# Designing a minibinder against ribosomal protein bS16

The surface this binder covered on bS16, a protein of the small ribosomal subunit, was largely helical, with charged and polar side chains beside a nonpolar patch of leucine, valine, methionine and phenylalanine.

Target sequence: MAAKIRLQRHGSKKRPFYFIVVADARSPRDGKFIQKLGTYNPLTIPATIELDRQKALEWLNKGATPTDTVRRILSFKGVLYLKHLLRGVKLGLFDEAAAMQKFTAWSAEHDEQIKKRTAKAIEERKAKRRVASAAPRRAAAPREESAPNATAEGNSE

Starting binder, 84 residues: SEEEVAEVVKKAKDDKDKIEGLFKLVERYAKEKGSEEQKRKYKEIKENRDDYSSIELKILLMFLYAQITGKSFEVLVKIVFGLN

Predicted starting complex, target first:
Amino acid sequence: MAAKIRLQRHGSKKRPFYFIVVADARSPRDGKFIQKLGTYNPLTIPATIELDRQKALEWLNKGATPTDTVRRILSFKGVLYLKHLLRGVKLGLFDEAAAMQKFTAWSAEHDEQIKKRTAKAIEERKAKRRVASAAPRRAAAPREESAPNATAEGNSE
Amino acid sequence: SEEEVAEVVKKAKDDKDKIEGLFKLVERYAKEKGSEEQKRKYKEIKENRDDYSSIELKILLMFLYAQITGKSFEVLVKIVFGLN
Repeated sequence: MAAKIRLQRHGSKKRPFYFIVVADARSPRDGKFIQKLGTYNPLTIPATIELDRQKALEWLNKGATPTDTVRRILSFKGVLYLKHLLRGVKLGLFDEAAAMQKFTAWSAEHDEQIKKRTAKAIEERKAKRRVASAAPRRAAAPREESAPNATAEGNSE
Repeated sequence: SEEEVAEVVKKAKDDKDKIEGLFKLVERYAKEKGSEEQKRKYKEIKENRDDYSSIELKILLMFLYAQITGKSFEVLVKIVFGLN
């Protein structure tokens, strides 16, 4: 069986929400899956990723292939780095304590980078909201053409 | 709790003893507070323990303990592996 780790779309048309799932490669994208590993909500700030890192690591070790998007999620949550460090221990490149020191140091630096990115994203969203409410006229929007929804008045908050 | 992990590590005489203590601690939490999925995950680790290296067992048990208790995996592994 060729197992893939992929996103399964849920939620509504305007509010996407994803399950992170292990599924047979031949299964439809949004069909039956073998196991749910977590969820991904891209609409929150910061984006919310809930991931069972234990099961993700186990499936990767069994040869499950993540899609490019899931690979980025696994990298972001440290699963790929942890897998790399475990391989280094197995090959004798460093011992267990050194591997876990590398992992926890990476995690601390990674958490600080996330905090900075999150704060920046929040400030950019606040700035966009101020500009939108201060200039409700259409002149501020880039103009491709007036699409059928081109009466793009600002949405309420 | 994080303190319970620290006590297991402190009382352990060697790595084998540490792993056994961590198994007992995680088993108790899985039985008392674990979801059915979390109990199943514990069983899988225990039944397949011979397939895992020492570091893998410690990592898997701390991932599960963190999930059940809501504690930080990173803090738990610092305790288990004796990191600053």

All structures were predicted and all outcomes came from comparing those models, not from measurement. Each round modified the baseline, the best design up to then. Replaced residues belong to the binder, and the partners they touched belong to the target.

## Round 1: Glu44→Asp + Ile59→Val

Glu44, in binder helix 3, formed a salt bridge with Lys55 but lay near the like-charged Glu58. Ile59, in helix 4, rested against Leu82, Leu86 and Met100.

Predicted binding increased, and this became the baseline. Asp44 had no steady partner in this model and Val59 kept only Met100. Less repulsion from Glu58 may have helped, but the contacts did not really explain the gain.

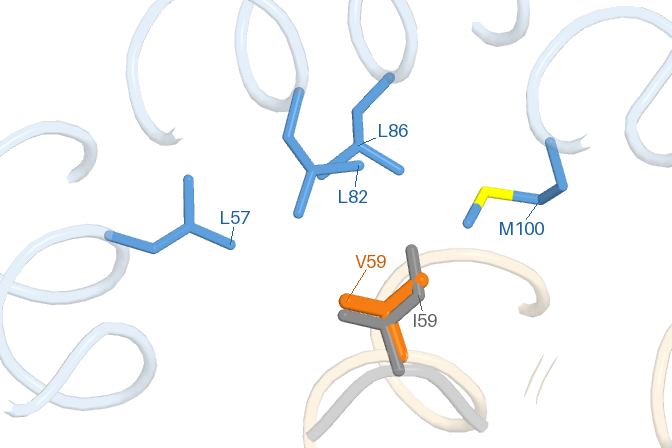
Ile59→Val near target Leu82, Leu86 and Met100, with the old side chain gray, the new one orange and target residues blue. In every panel, a dashed line is a polar contact in that particular model; the text follows the consensus of the predictions, so the two can differ.

## Round 2: Ile45→Leu + Ile55→Ala + Tyr65→Phe + Val77→Leu

Ile45 grazed Gln54 and Glu58. Ile55 lay against Leu86, Val89 and Glu96, its backbone hydrogen-bonded to the last. Tyr65 had no steady partner, and Val77, in helix 5, just reached Thr104.

Our calculations indicated that the set favored complex formation, so it was carried forward. Leu45 and Phe65 behaved like their predecessors, and Ala55 touched only Glu96. Leu77 reached Met100, Phe103 and Thr104, while binder Glu56 gained a salt bridge to Lys90. Fuller nonpolar packing may have contributed, though no replacement was isolated.

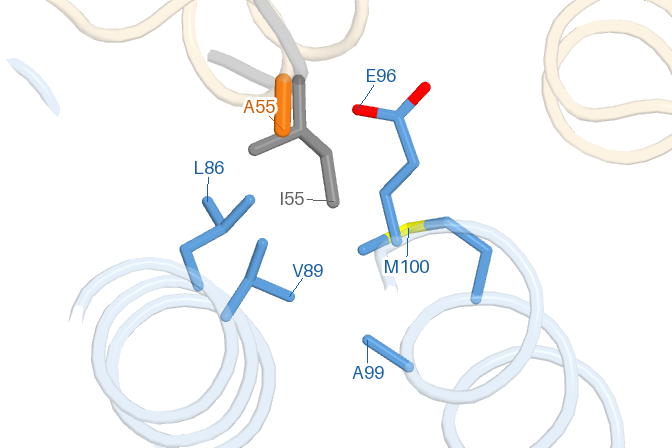
Ile55→Ala beside target Leu86, Val89, Glu96 and Met100.

## Round 3: Asp15→Leu + Ala55→Leu + Gln67→Arg + Glu74→Leu

Asp15 sat near the like-charged Glu96, which Ala55 touched. Gln67 brushed Asp52, and Glu74 hydrogen-bonded to Ser107.

The variant's modelled affinity was far lower than the baseline's. Leu15 made no steady contact and Arg67 only faint ones. Leu55 spread across the nonpolar patch, but binder Val59 lost Met100. Leu74 met Phe103 and Ser107 but could not hydrogen-bond, and the binder's Lys41 hydrogen bond to Gln54 and Glu56 bridge to Lys90 also disappeared. These polar losses may have outweighed the added packing.

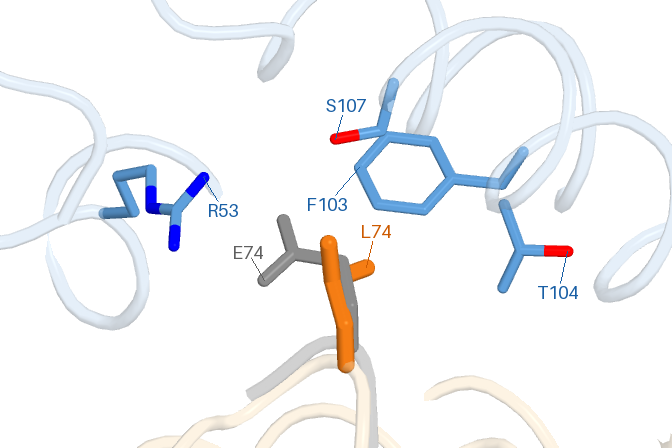
Glu74→Leu among target Arg53, Phe103, Thr104 and Ser107.

## Round 4: Leu45→Glu + Phe63→Lys

Leu45 lightly touched Gln54 and Glu58, while Phe63, in helix 4, nestled against Arg53, Gln54 and Leu82.

The pair probably impaired binding severely, according to the model, which could not place the binder reliably. Lysine would put a positive charge beside Arg53 in place of a ring, and Glu45 a negative one near Glu58. Either could have been responsible.

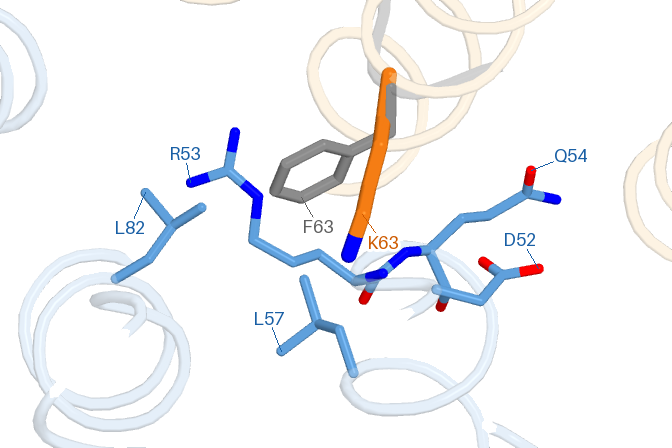
Phe63→Lys overlaid on the baseline pose, near target Arg53, Gln54 and Leu82.

## Round 5: Leu60→Asn + Leu77→Ile + Lys78→Ala + Ile79→Ala

Leu60 covered Gln54, Leu57 and Glu58, and Leu77 covered Met100, Phe103 and Thr104. Lys78 leaned on Thr104, while Ile79 had no steady partner.

Predicted binding was essentially unchanged, and the baseline stayed. Asn60 hydrogen-bonded to Gln54, Ile77 kept only Met100, Ala78 hardly reached Thr104, and Ala79 remained unengaged. New contacts, including binder Ser54 bonding to Glu96, may have offset the losses. Neither leucine seemed indispensable.

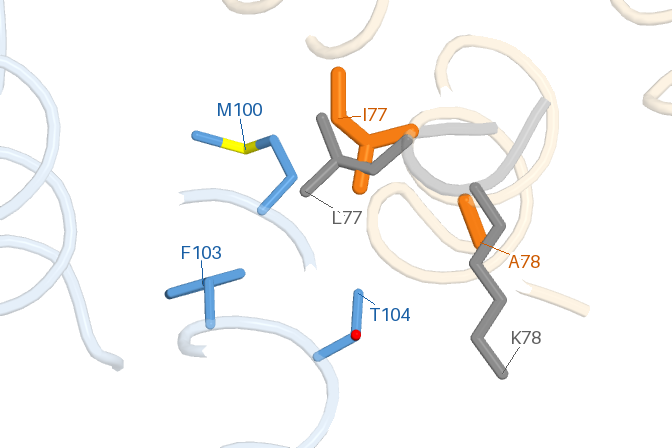
Leu77→Ile + Lys78→Ala facing target Met100, Phe103 and Thr104.

## Round 6: Tyr52→Asp + Glu56→Lys + Phe63→Tyr + Phe81→Lys

Tyr52, in a loop, skimmed Glu58 and Asn61. Glu56 touched Leu86 and paired with Lys90. Phe63 met Arg53, Gln54 and Leu82, and Phe81, in helix 5, met Glu96 and Met100.

Our calculations indicated that these replacements strongly disfavored complex formation. No dependable pose emerged. Plausible causes included Lys56 repelling Lys90, Asp52 of the binder repelling Glu58, and polar groups replacing or extending the two phenyl rings.

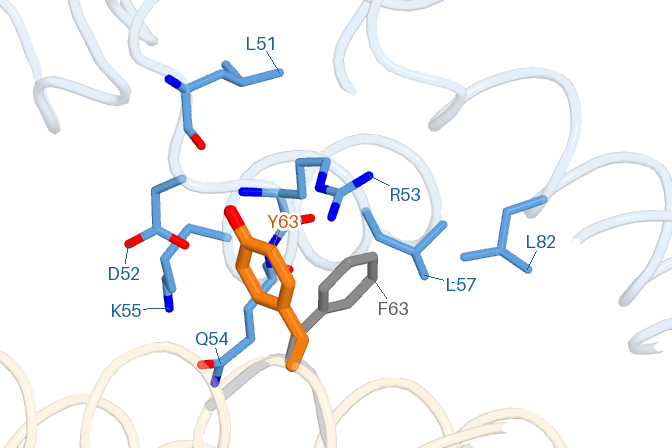
Phe63→Tyr superimposed on the baseline pose, beside target Arg53, Gln54, Leu57 and Leu82.

## Round 7: Leu45→Met + Glu56→Arg

Leu45 sat at the fringe of Gln54 and Glu58. Glu56, in helix 4, contacted Leu86 and Lys90.

Computed affinity appeared far lower than the baseline's. The binder shifted, leaving Met45 without a steady partner and Arg56 grazing Ser107. Binder Asp44 lost the salt bridge to Lys55 that it made in the baseline. A positive charge facing Lys90 may have helped dislodge the original arrangement.

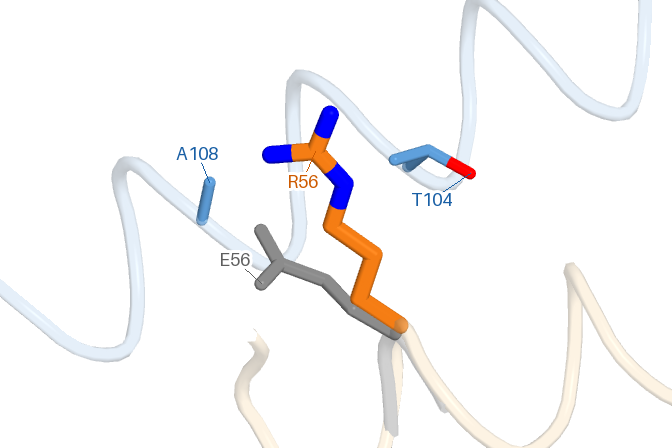
Glu56→Arg near target Thr104 and Ala108, with the old binder laid onto the new pose.

## Round 8: Ser53→Gln + Phe81→Asn

Ser53, in a loop, only just met Lys90. Phe81 lay across Glu96 and Met100.

The pair was predicted to impair binding greatly. Gln53 gained contact with Lys90 and a hydrogen bond to the Leu86 backbone, but Asn81 retained only Met100, and helix 3 lost polar links to Gln54 and Lys55. A small amide was probably a poor substitute for a ring covering methionine.

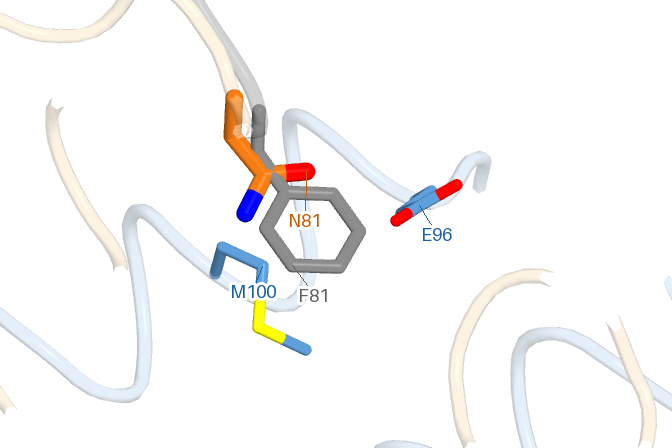
Phe81→Asn next to target Glu96 and Met100.

## Round 9: Lys41→Ile + Leu83→His

Lys41, in helix 3, formed a salt bridge with Asp52, hydrogen-bonded to Gln54 and lay along Lys55. Leu83, in the final loop, touched Ala97, Met100 and Gln101.

Predicted binding fell sharply, and the binder's position became uncertain. Isoleucine could make neither of lysine's polar bonds, and histidine brought polarity to a mostly nonpolar contact, so both ends of the interface may have suffered.

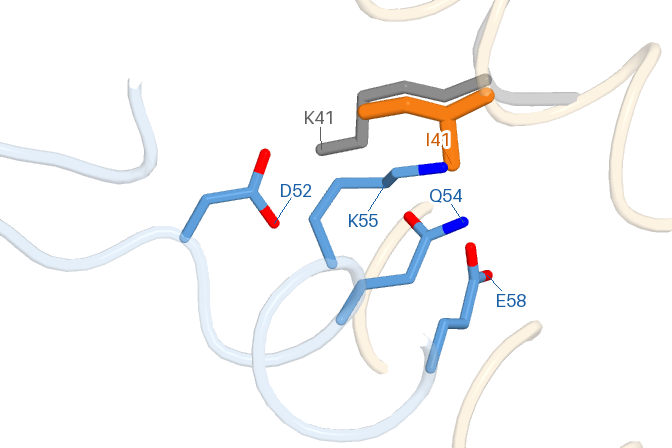
Lys41→Ile placed on the baseline pose, among target Asp52, Gln54 and Lys55.

## Round 10: Lys24→Glu + Asp44→Glu + Leu45→Ile + Phe63→Met

Lys24 had no steady partner. Asp44 paired with Lys55 near Glu58, Leu45 brushed Gln54 and Glu58, and Phe63 contacted Arg53, Gln54 and Leu82.

Our calculations indicated that the set heavily disfavored complex formation. Glu24 remained unengaged and Ile45 marginal. Glu44 stayed near Glu58 without the salt bridge, Met63 lost Leu82, and binder Leu60 lost Gln54 and Glu58. A flexible methionine may have supported this region less well than a flat ring.

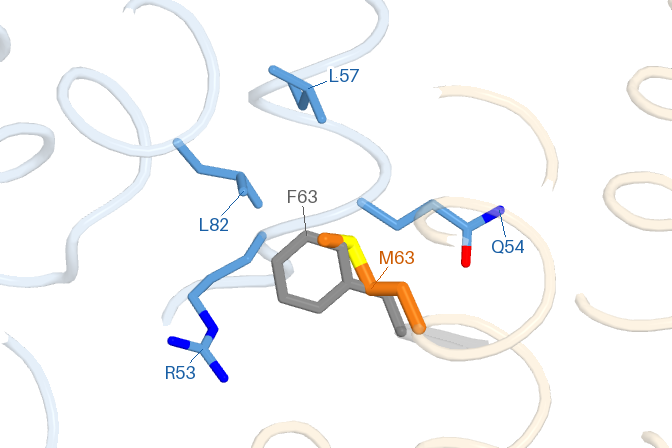
Phe63→Met with target Arg53, Gln54, Leu57 and Leu82.

## Round 11: Glu56→Thr + Leu60→Phe + Phe73→Tyr + Glu74→Asp

Glu56 contacted Leu86 and Lys90, and Leu60 covered Gln54, Leu57 and Glu58. In helix 5, Phe73 touched Leu82 and Phe103, and Glu74 bonded to Ser107.

The variant's modelled affinity was lower than the baseline's. Phe60 kept the same partners, but Thr56 scarcely reached Leu86 and Tyr73 exchanged Leu82 for Arg53. Asp74 held Ser107 while approaching the like-charged Asp111. That repulsion and thinner leucine coverage were plausible costs.

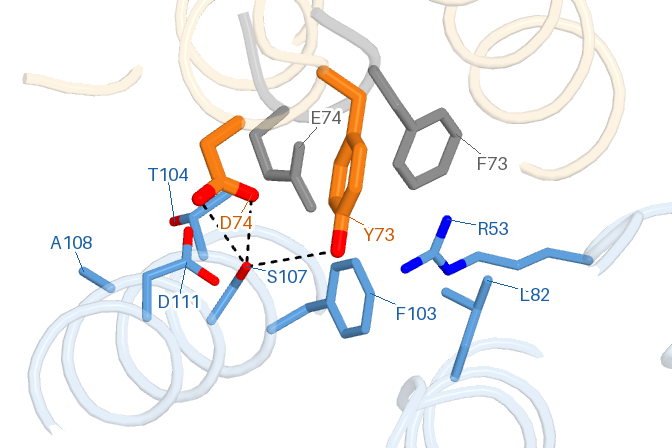
Phe73→Tyr + Glu74→Asp near target Arg53, Leu82, Phe103, Ser107 and Asp111.

## Round 12: Lys41→Glu + Ala55→Val + Leu60→Arg + Glu74→Gln

Lys41 bonded to Asp52 and Gln54, and Ala55 touched Glu96. Leu60 lay over Gln54, Leu57 and Glu58, and Glu74 bonded to Ser107.

The set was expected to impair binding badly, and it yielded no trustworthy pose. Reversing the charge opposite Asp52 was one likely cause, although Arg60 would also have put a charge near Leu57.

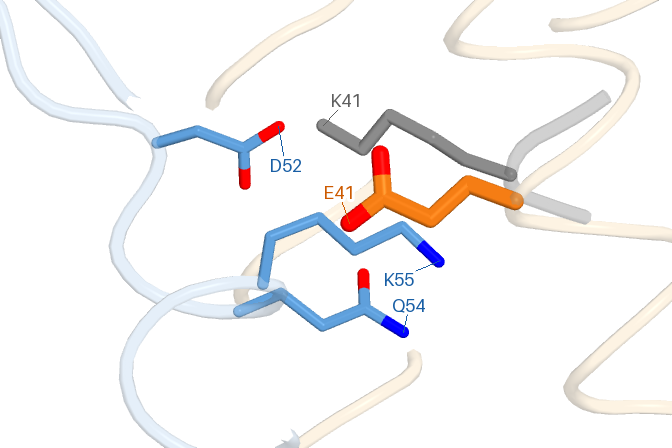
Lys41→Glu overlaid on the baseline pose, facing target Asp52, Gln54 and Lys55.

## Round 13: Lys41→Gln + Tyr52→Leu + Phe81→Leu + Leu83→Ser

Lys41 paired with Asp52, and Tyr52 grazed Glu58 and Asn61. Phe81 and Leu83 both touched Met100 and its neighbors.

Predicted binding dropped steeply, with no reliable placement of the binder. Glutamine could not supply the salt bridge, and the smaller Leu81 and Ser83 presumably covered less of Met100.

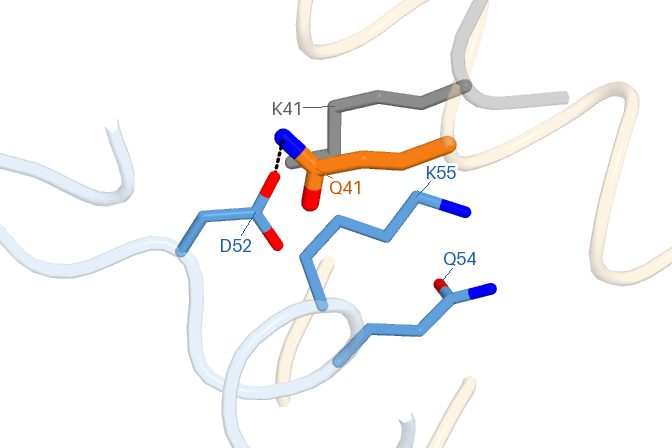
Lys41→Gln set on the baseline pose, beside target Asp52, Gln54 and Lys55.

## Round 14: Glu56→Met + Leu64→Asn + Gln67→Glu + Val75→Asp

Glu56 touched Leu86 and paired with Lys90. Leu64 and Gln67 made faint contact with Gln54 and Asp52, respectively, and Val75 had no steady partner.

Our calculations indicated that the set favored complex formation, and it became the baseline. Met56 spanned Asn61 and Leu86, Asn64 settled against Gln54, and Glu67 and Asp75 had no steady partners. Binder Asp51 gained a backbone hydrogen bond to Asn61, while Lys41 lost its hydrogen bond to Gln54. The Lys90 bridge was evidently dispensable, perhaps because a long, uncharged side chain suited Leu86.

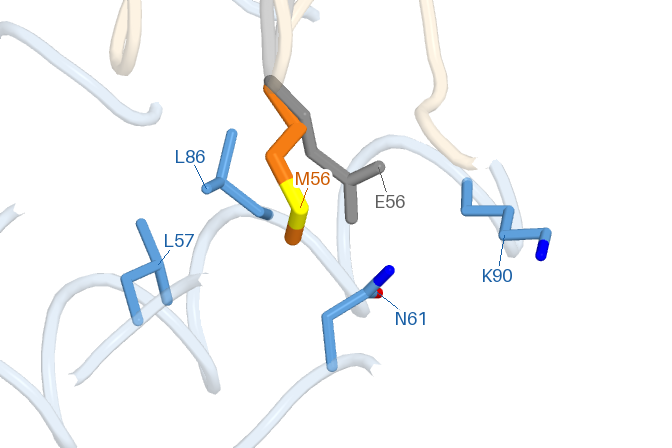
Glu56→Met among target Leu57, Asn61, Leu86 and Lys90.

## Round 15: Leu45→Val + Ala55→Glu

Leu45 brushed Gln54 and Glu58, and Ala55 now only skimmed Leu86, Val89 and Glu96.

Computed affinity seemed about the same, so the baseline stayed. Val45 remained marginal. Glu55 reached Leu86 and Val89 but sat near the like-charged Glu96, so packing and repulsion may have cancelled.

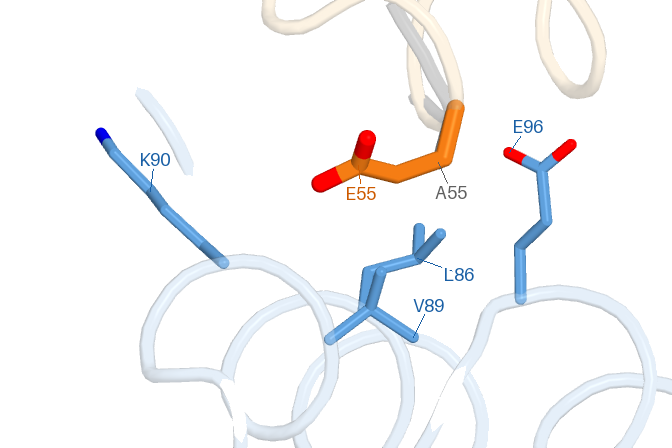
Ala55→Glu near target Leu86, Val89 and Glu96.

## The resulting design and what the target favored

The best design came from round 14 and carried the replacements of rounds 1, 2 and 14. It was predicted to bind far better than the start, with a confidently modelled interface.

Final sequence: SEEEVAEVVKKAKDDKDKIEGLFKLVERYAKEKGSEEQKRKYKDLKENRDDYSSAMLKVLLMFNFAEITGKSFEDLLKIVFGLN

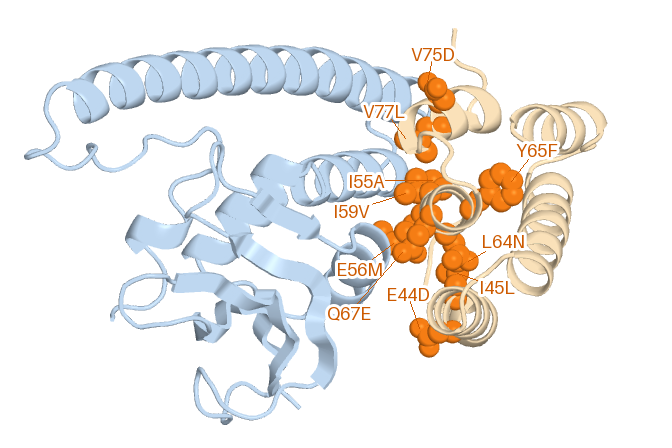
The final complex, with the target pale blue, the binder pale orange and side chains differing from the start as orange spheres.

The predictions favored nonpolar cover for target Leu82, Leu86, Met100 and Phe103, supplied by binder Met56, Val59, Phe63, Phe73, Leu77, Phe81 and Leu83. Around it, binder Lys41, Asp44, Lys58 and Glu74 formed salt bridges with target Asp52, Lys55, Glu96 and Arg53, respectively.

Replacements were always combined, so individual preferences remained inferences. Still, every variant that replaced binder Lys41, Phe63, Glu74, Phe81 or Leu83 fared worse. The models thus favored a positive charge at 41, phenyl rings at 63 and 81, a long acid at 74 and an aliphatic side chain at 83, while 45, 55 and 77 tolerated some variation. They argued against a positive charge at binder position 56, facing target Lys90, and against trading the nonpolar cover of target Met100 for polar side chains.